# Reshaping a nanobody against an Enterococcus nucleotidyltransferase

The surface this nanobody covered, on a nucleotidyltransferase family protein from Enterococcus innesii, combined a helix rich in aromatic and acidic side chains with a neighboring hydrophobic strand. All structures and binding effects described here were computed, not measured.

Target sequence: MMYTLTEIKQIVLPIAKKYGVAEMYLFGSYARGEADEQSDLDFAVKEDASGYLIDHYFSFVEELETAFQKEIDLIFLDSVNESATRFANRFAPRFEKDKVKVA

Starting nanobody: QVQLQESGGGLVQSGGSLRLSCAASRNIDIFSVIGWYRQAPGNQRELVASISRYGTTNYVDSVKGRFTISRDIAENTVYLQMNSLNPEDTAVYYCKGLALRGGQPASYWGKGTQVTVSS

Folding the sequences together gives this model.
Amino acid sequence: MMYTLTEIKQIVLPIAKKYGVAEMYLFGSYARGEADEQSDLDFAVKEDASGYLIDHYFSFVEELETAFQKEIDLIFLDSVNESATRFANRFAPRFEKDKVKVA
Amino acid sequence: QVQLQESGGGLVQSGGSLRLSCAASRNIDIFSVIGWYRQAPGNQRELVASISRYGTTNYVDSVKGRFTISRDIAENTVYLQMNSLNPEDTAVYYCKGLALRGGQPASYWGKGTQVTVSS
């Protein structure tokens, strides 16, 4: 199953709100318009201050994978509890070029 | 290198109980969350229950009231107490840990333990 950006935003927004996600970005092949039927969905998330996302992480991933019927790859943006400098240097330039905000 | 090892699986009759253990080779508190997943033949692996290092638990609806997840920090072990088992609970049960490495999620899987519930 392939998804449009509009469909991705519609699915993601209520799930992101439920799990205390402050910001969520699509990246990878979907963000570049290069996805096919076999492509995973790649998201970067920033949690809010509650810590709810981490405590419910496996449930969050499960709900996304169920909604999309696809594997979901997640990375964390800078959270209040982790340093931005730990974000991979070789990843960050491509991510900033390609990212699309979805929540 | 932290490893997770499941034990406690086996054959049990319907209505019976089993307790699964997920032992960490080192301090279990490196994991922000530990969860149990299961996979029956021909099915996708599914989340069953999880517990955060702060004690927050989550259960899927099909096991609520029958299964209890708990942790014992001194033993570096997470337990899944499974009561009122039925044949639909038959699966390989896997322990999964989430650690934050450099602020990024890293998952660690155990090798699995078989649970078989006969009628």
């Amino acid at each position: 199953m392939m998804y449009t950006l509009t469909e991705i935003k519609q699915i993601v927004l209520p799930i992101a709100k439920k799990y205390g996600v402050a910001e969520m970005y699509l990246f990878g092949s979907y963000a570049r318009g290069e996805a096919d039927e076999q492509s995973d969905l790649d998201f970067a998330v920033k949690e809010d201050a509650s810590g709810y996302l981490i405590d419910h992480y496996f449930s969050f991933v499960e709900e996304l994978e169920t909604a999309f019927q696809k594997e979901i790859d997640l990375i964390f943006l800078d959270s209040v509890n982790e340093s931005a400098t730990r974000f991979a240097n070789r990843f960050a330039p491509r991510f900033e070029k390609d990212k699309v905000k979805v929540a | 290198q932290v490893q997770l090892q499941e034990s406690g699986g086996g054959l049990v009759q319907s209505g019976g109980s089993l307790r699964l253990s997920c032992a960490a080779s080192r301090n279990i508190d490196i994991f922000s969350v530990i969860g149990w997943y299961r996979q029956a033949p021909g099915n996708q692996r599914e989340l069953v229950a999880s517990i955060s290092r702060y004690g927050t638990t989550n259960y899927v609806d099909s096991v609520k009231g029958r299964f209890t997840i708990s942790r014992d920090i001194a033993e570096n072990t997470v337990y899944l107490q499974m009561n009122s088992l039925n044949p639909e609970d038959t699966a390989v049960y896997y322990c999964k840990g989430l650690a934050l490495r450099g602020g990024q999620p890293a998952s660690y899987w155990g090798k699995g333990t078989q649970v078989t519930v006969s009628s």

Numbering runs sequentially along each chain, not by an antibody scheme. At the start, the binder's CDR1, CDR2 and framework lay against target residues Asp55, His56, Phe58 and Glu62, while CDR3 reached Tyr57, Phe58, Ile75 and Phe76. Each variant was made from the baseline, the best design up to that point, and compared with it.

## S52I/Y54L

In CDR2, Ser52 rested against target Asp55, which Tyr54 only grazed. The variant was a much poorer predicted binder, with no reliable placement on the target. Greasy side chains may have been unwelcome beside a carboxylate.

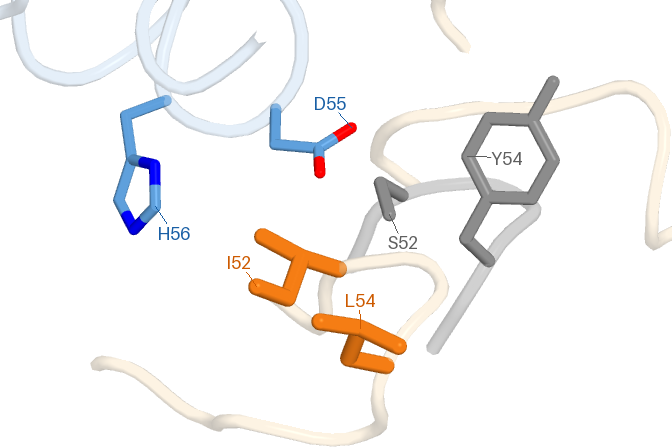
S52I/Y54L near Asp55 and His56, with old side chains gray, new ones orange and target residues blue. In every panel, a dashed line is a polar contact in that particular model; the text counts only contacts that most of the models share.

## Y54R/L98E/L100E/P105A

Binder Tyr54 skimmed target Asp55, while CDR3's Leu98, Leu100 and Pro105 together covered target Tyr57, Phe58 and Phe76. These replacements made a far poorer predicted binder whose position was uncertain. Two glutamates and a small alanine probably covered those rings badly.

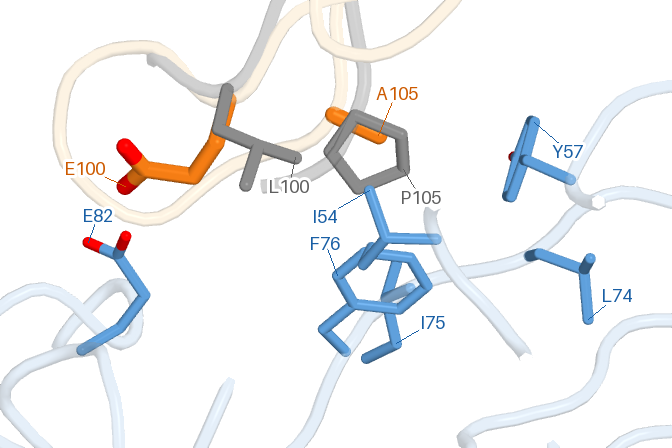
L100E/P105A laid onto the earlier pose, near target Ile54, Tyr57 and Phe76.

## F31L/A99E

Neither Phe31 in CDR1 nor Ala99 in CDR3 touched the target consistently. The result was a much poorer predicted binder that found no dependable pose, a loss the contacts did not explain.

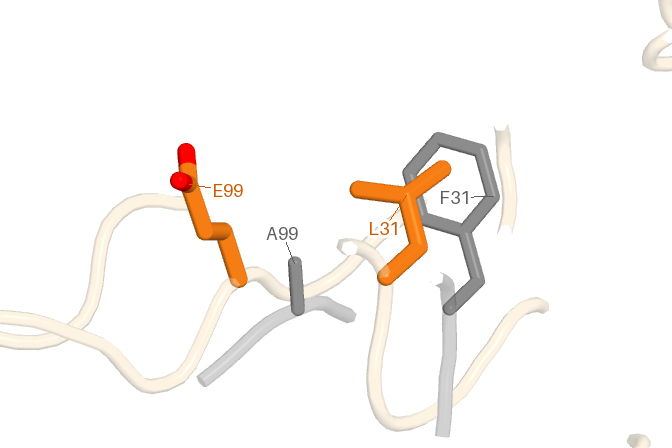
F31L/A99E, with no target residue close enough to draw.

## I30R/S32N/V33L/S107T

In CDR1, Val33 lay on target Asp55 and Phe58, and Ser32 brushed Ile54. Binder Ile30 and Ser107 had no lasting contacts. This variant was a better predicted binder and became the baseline.

Leu33 added target Tyr57 to valine's contacts, Asn32 settled against Ile54, and Thr107 grazed Phe58, while Arg30 stayed clear. Framework Leu47 also gained target Ser59. Fuller coverage of the helix plausibly helped, though no one replacement could be credited.

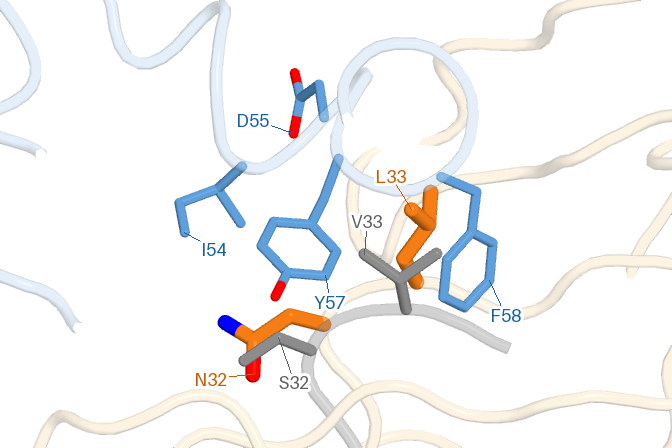
V33L and S32N beside target Ile54, Asp55, Tyr57 and Phe58.

## A99E/Q104I

Binder Ala99 had no steady partner, whereas Gln104 touched target Ile75, Phe76 and Ser79 and hydrogen-bonded to the Phe76 backbone. The pair produced a better predicted binder, and both replacements were carried forward.

Ile104 moved onto target Phe87, and binder Gly103 now bonded to Phe76, backbone to backbone. Framework Tyr37 gained a hydrogen bond to target Glu62. Glu99 remained off the interface, and binder Asn32, Leu47 and Ser52 loosened from target Ile54, Ser59 and Asp55, respectively. The loop seemed to gain a hydrophobic anchor while keeping a bond to the strand.

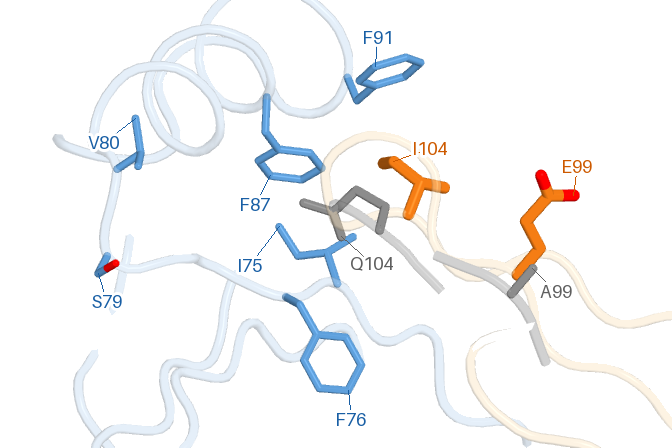
Q104I/A99E, with target residues including Ile75, Phe76 and Phe87.

## N58W/G103W/I104F/P105F

Binder Asn58 hydrogen-bonded to target His56. Gly103 bonded to the Phe76 backbone, Ile104 met Phe87, and Pro105 sat among Tyr57, Leu74 and Phe76. With four new aromatics, this was a far poorer predicted binder.

Trp103 spread across a hydrophobic patch including target Phe87 and Phe91, but Phe104 lost steady contact. The hydrogen bonds to target His56, Phe76 and Glu62 disappeared, and the added bulk apparently did not compensate.

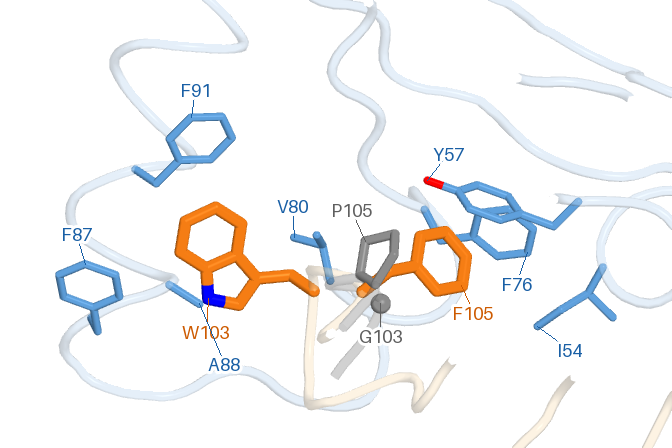
G103W and P105F among target residues including Tyr57, Phe76, Phe87 and Phe91.

## L33N/G102H

Leu33 spanned target Asp55, Tyr57 and Phe58, while binder Gly102 had no regular contact. The variant was a poorer predicted binder.

Asn33 hydrogen-bonded to the Asp55 backbone but let go of Tyr57, and His102 only brushed Phe87. Binder Tyr37 lost Glu62, and Pro105 lost Phe76. New polar bonds seemed a poor exchange for aromatic packing.

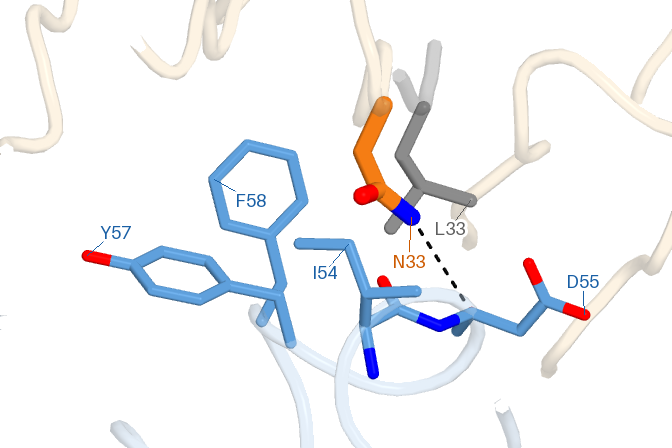
L33N beside target Ile54, Asp55, Tyr57 and Phe58.

## I34L/G97L/L100S/G103Q

Binder Ile34 and Gly97 lightly touched target Phe58, Leu100 bridged Ile54 and Phe76, and Gly103 held the backbone bond. A much poorer predicted binder resulted, without a trustworthy pose. Serine offered little hydrophobic surface, and replacing two glycines may have strained CDR3.

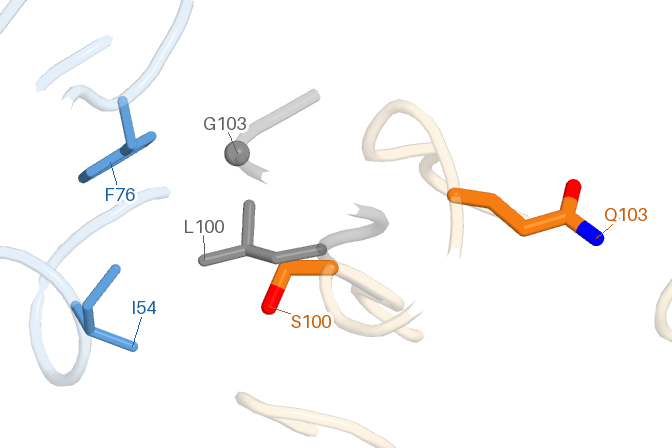
G103Q and L100S laid onto the earlier pose, near target Ile54 and Phe76.

## G35M/S52A/T56Y/L100T

Binder Gly35 grazed target Phe58, Ser52 grazed Asp55, Thr56 leaned on Asp55, and Leu100 covered Ile54 and Phe76. This was a far poorer predicted binder, and its placement was unresolved. Methionine and tyrosine may have crowded the helix while threonine covered less of Phe76.

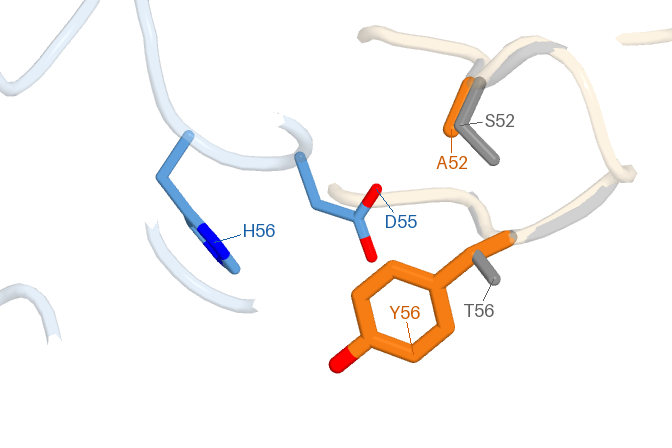
T56Y and S52A laid onto the earlier pose, beside target Asp55 and His56.

## N32P/L33E/T56V/R101V

Binder Asn32 skimmed target Ile54, Leu33 covered Asp55, Tyr57 and Phe58, and Thr56 touched Asp55. Arg101 had no stable contact. The combination yielded a poorer predicted binder.

Pro32 pressed against Ile54, Val56 kept Asp55, and Val101 stayed clear. Glu33 bonded to the backbone of Tyr57 and Phe58 but no longer packed against Tyr57. As with Asn33, binder Tyr37 lost target Glu62, suggesting that a polar residue at 33 shifted the fit.

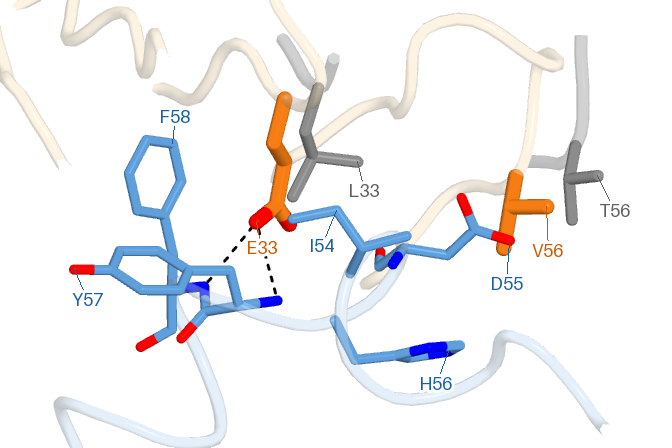
L33E and T56V along target residues Ile54 to Phe58.

## L33I/G103A/I104M/P105I

Leu33 lay on the target helix, while Gly103, Ile104 and Pro105 engaged Phe76, Phe87 and their neighbors. The variant was a much poorer predicted binder that could not be placed with confidence. All the new side chains were nonpolar, so shape or backbone geometry was the likelier problem.

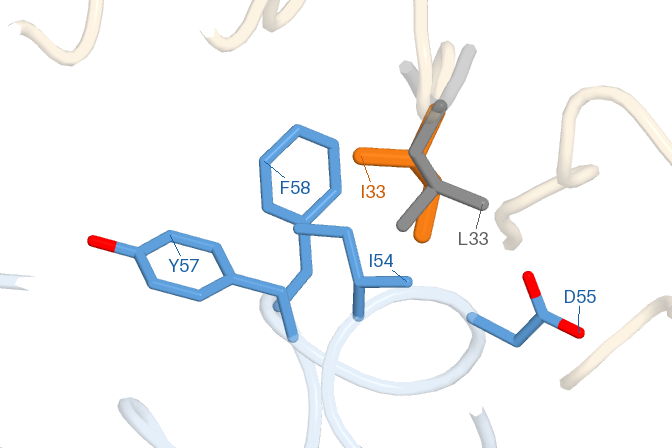
L33I near target Ile54, Asp55, Tyr57 and Phe58.

## G35V/L100W

Binder Gly35 just reached target Phe58, and Leu100 lay against Ile54 and Phe76. Enlarging both gave a far poorer predicted binder with no settled pose. Either site may have lacked the room.

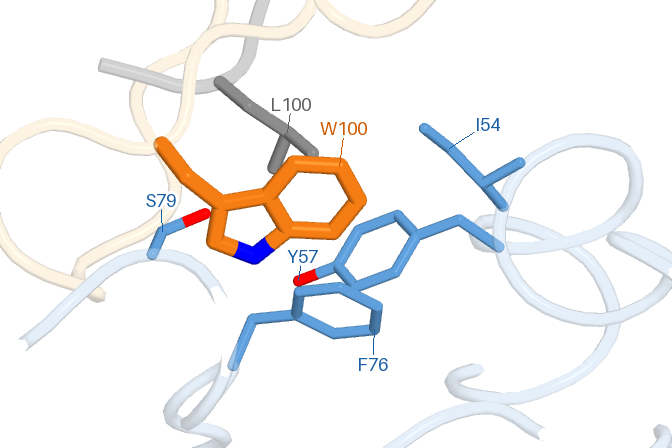
L100W near target Ile54, Tyr57, Phe76 and Ser79.

## L98M/L100M/G102E/P105Y

Binder Leu98 covered target Tyr57 and Phe58, with Leu100 and Pro105 extending the patch to Phe76. Gly102 made no steady contact. This too was a much poorer predicted binder, its orientation unclear. Flexible methionines and a bulky tyrosine perhaps matched the rings less closely.

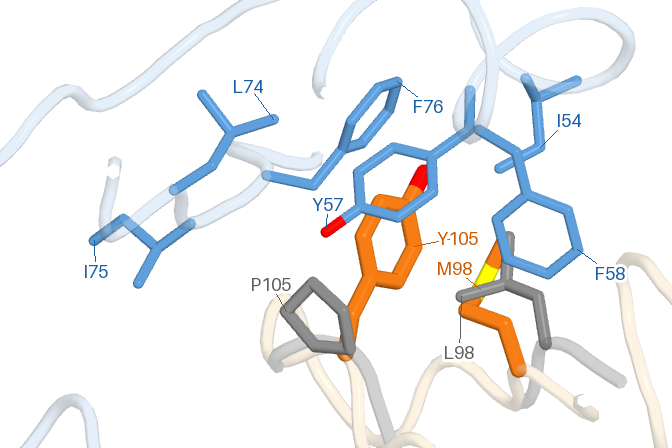
P105Y and L98M near target residues including Tyr57, Phe58 and Phe76.

## I34P/N58S/G97S/G103A

Binder Ile34 and Gly97 skirted target Phe58, while Asn58 and Gly103 hydrogen-bonded to His56 and Phe76. The outcome was a far poorer predicted binder lacking a credible pose. Both bonds were at risk, and proline may have distorted the nanobody's own fold.

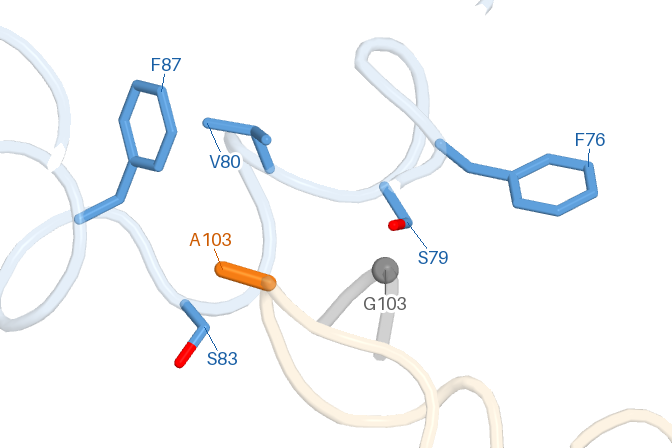
G103A near target Phe76, Ser79, Val80, Ser83 and Phe87.

## L98F/P105L

Leu98 and Pro105 shared target Tyr57, with the first also touching Phe58 and the second Leu74 and Phe76. Replacing them made a much poorer predicted binder, with no reliable docking position. Hydrophobicity alone was apparently not enough for this patch.

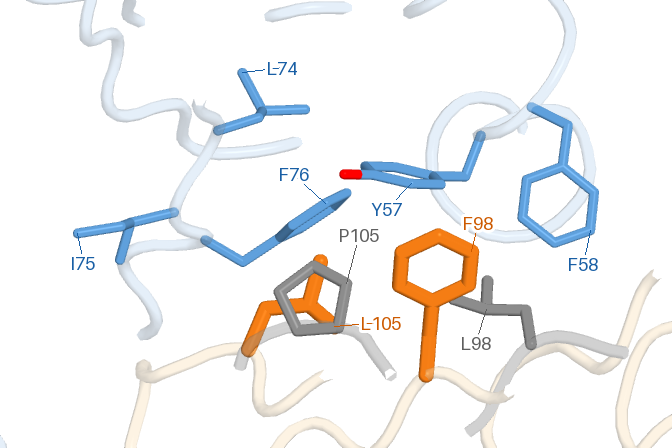
P105L/L98F beside target Tyr57, Phe58, Leu74, Ile75 and Phe76.

## I34L/N58L/L100R/T107I

Binder Ile34 and Thr107 brushed the helix's aromatics, Asn58 bonded to target His56, and Leu100 met Ile54 and Phe76. The variant was a far poorer predicted binder of uncertain pose. Leucine could not supply asparagine's hydrogen bond, and arginine probably suited the nonpolar site badly.

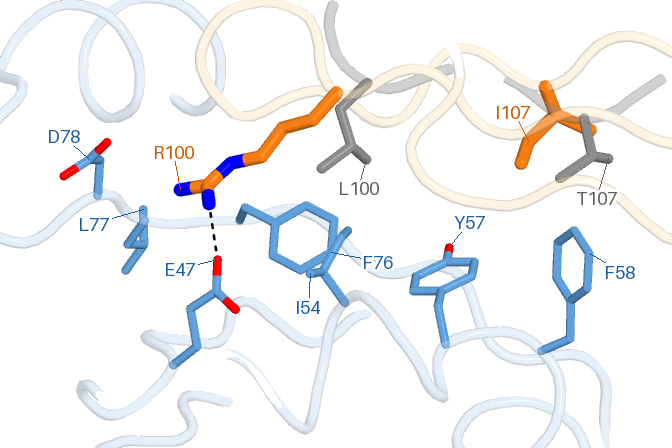
L100R and T107I, with target residues including Ile54, Tyr57, Phe58 and Phe76.

## G102V/I104R

Binder Gly102 had no lasting partner, and Ile104 rested on target Phe87. Together the replacements gave a much poorer predicted binder.

Arg104 formed a salt bridge with target Asp73, and Val102 took over contact with Phe87. However, Gly103 lost its bond to Phe76, Pro105 left Leu74, and Tyr37 left Phe58. The new contacts likely came at the cost of the loop's fit along the strand.

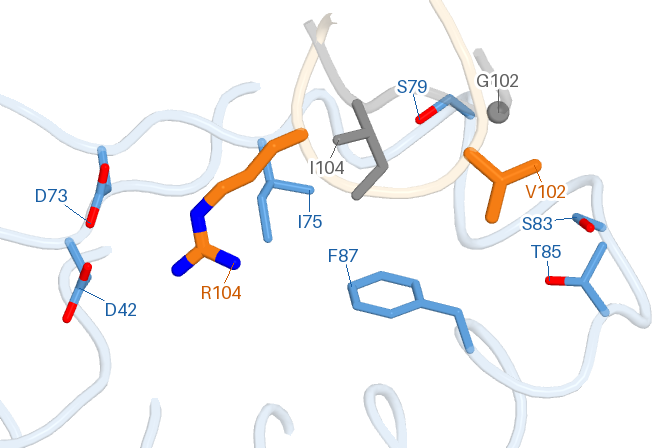
G102V/I104R among target residues including Asp73, Ile75 and Phe87.

## L100I/P105G

Leu100 touched target Ile54 and Phe76, and Pro105 nestled against Tyr57, Leu74 and Phe76. This variant was a far poorer predicted binder.

Ile100 retained only Phe76, Gly105 made no steady contact, and Ile104 slipped off Phe87. Removing proline's ring probably cost both packing and loop stiffness.

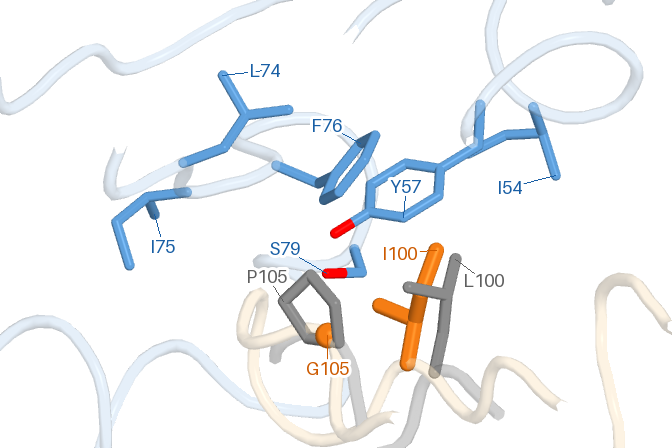
L100I/P105G near target residues including Ile54, Tyr57, Leu74 and Phe76.

## What the target wants

The best design overall carried I30R/S32N/V33L/A99E/Q104I/S107T. It was a far better predicted binder than the starting nanobody, with a confidently modelled interface.

Final nanobody: QVQLQESGGGLVQSGGSLRLSCAASRNIDRFNLIGWYRQAPGNQRELVASISRYGTTNYVDSVKGRFTISRDIAENTVYLQMNSLNPEDTAVYYCKGLELRGGIPATYWGKGTQVTVSS

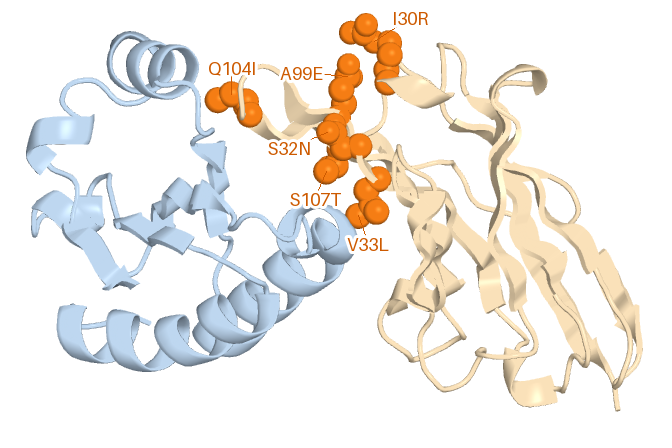
The final complex, with the target pale blue, the binder pale orange and side chains that differ from the start as orange spheres.

The predictions favored close nonpolar cover for target Tyr57, Phe58 and Phe76, supplied by binder leucines at 33, 98 and 100 and proline at 105. Binder Tyr37, Leu47 and Lys96 completed the cover of Phe58, and Ile104 reached Phe87. Around this core, they favored small Thr56 beside target Asp55 and hydrogen bonds from Tyr37 to Glu62, Asn58 to His56, and the Gly103 backbone to Phe76.

They disfavored polar residues at binder position 33, arginine at 104, added bulk at the glycines, and every tested departure from Leu98, Leu100 or Pro105, even hydrophobic ones. Because replacements always came in groups, these preferences remained inferences. Across the variants, new contacts elsewhere did not make up for disturbing the aromatic packing or CDR3's bond to the target strand.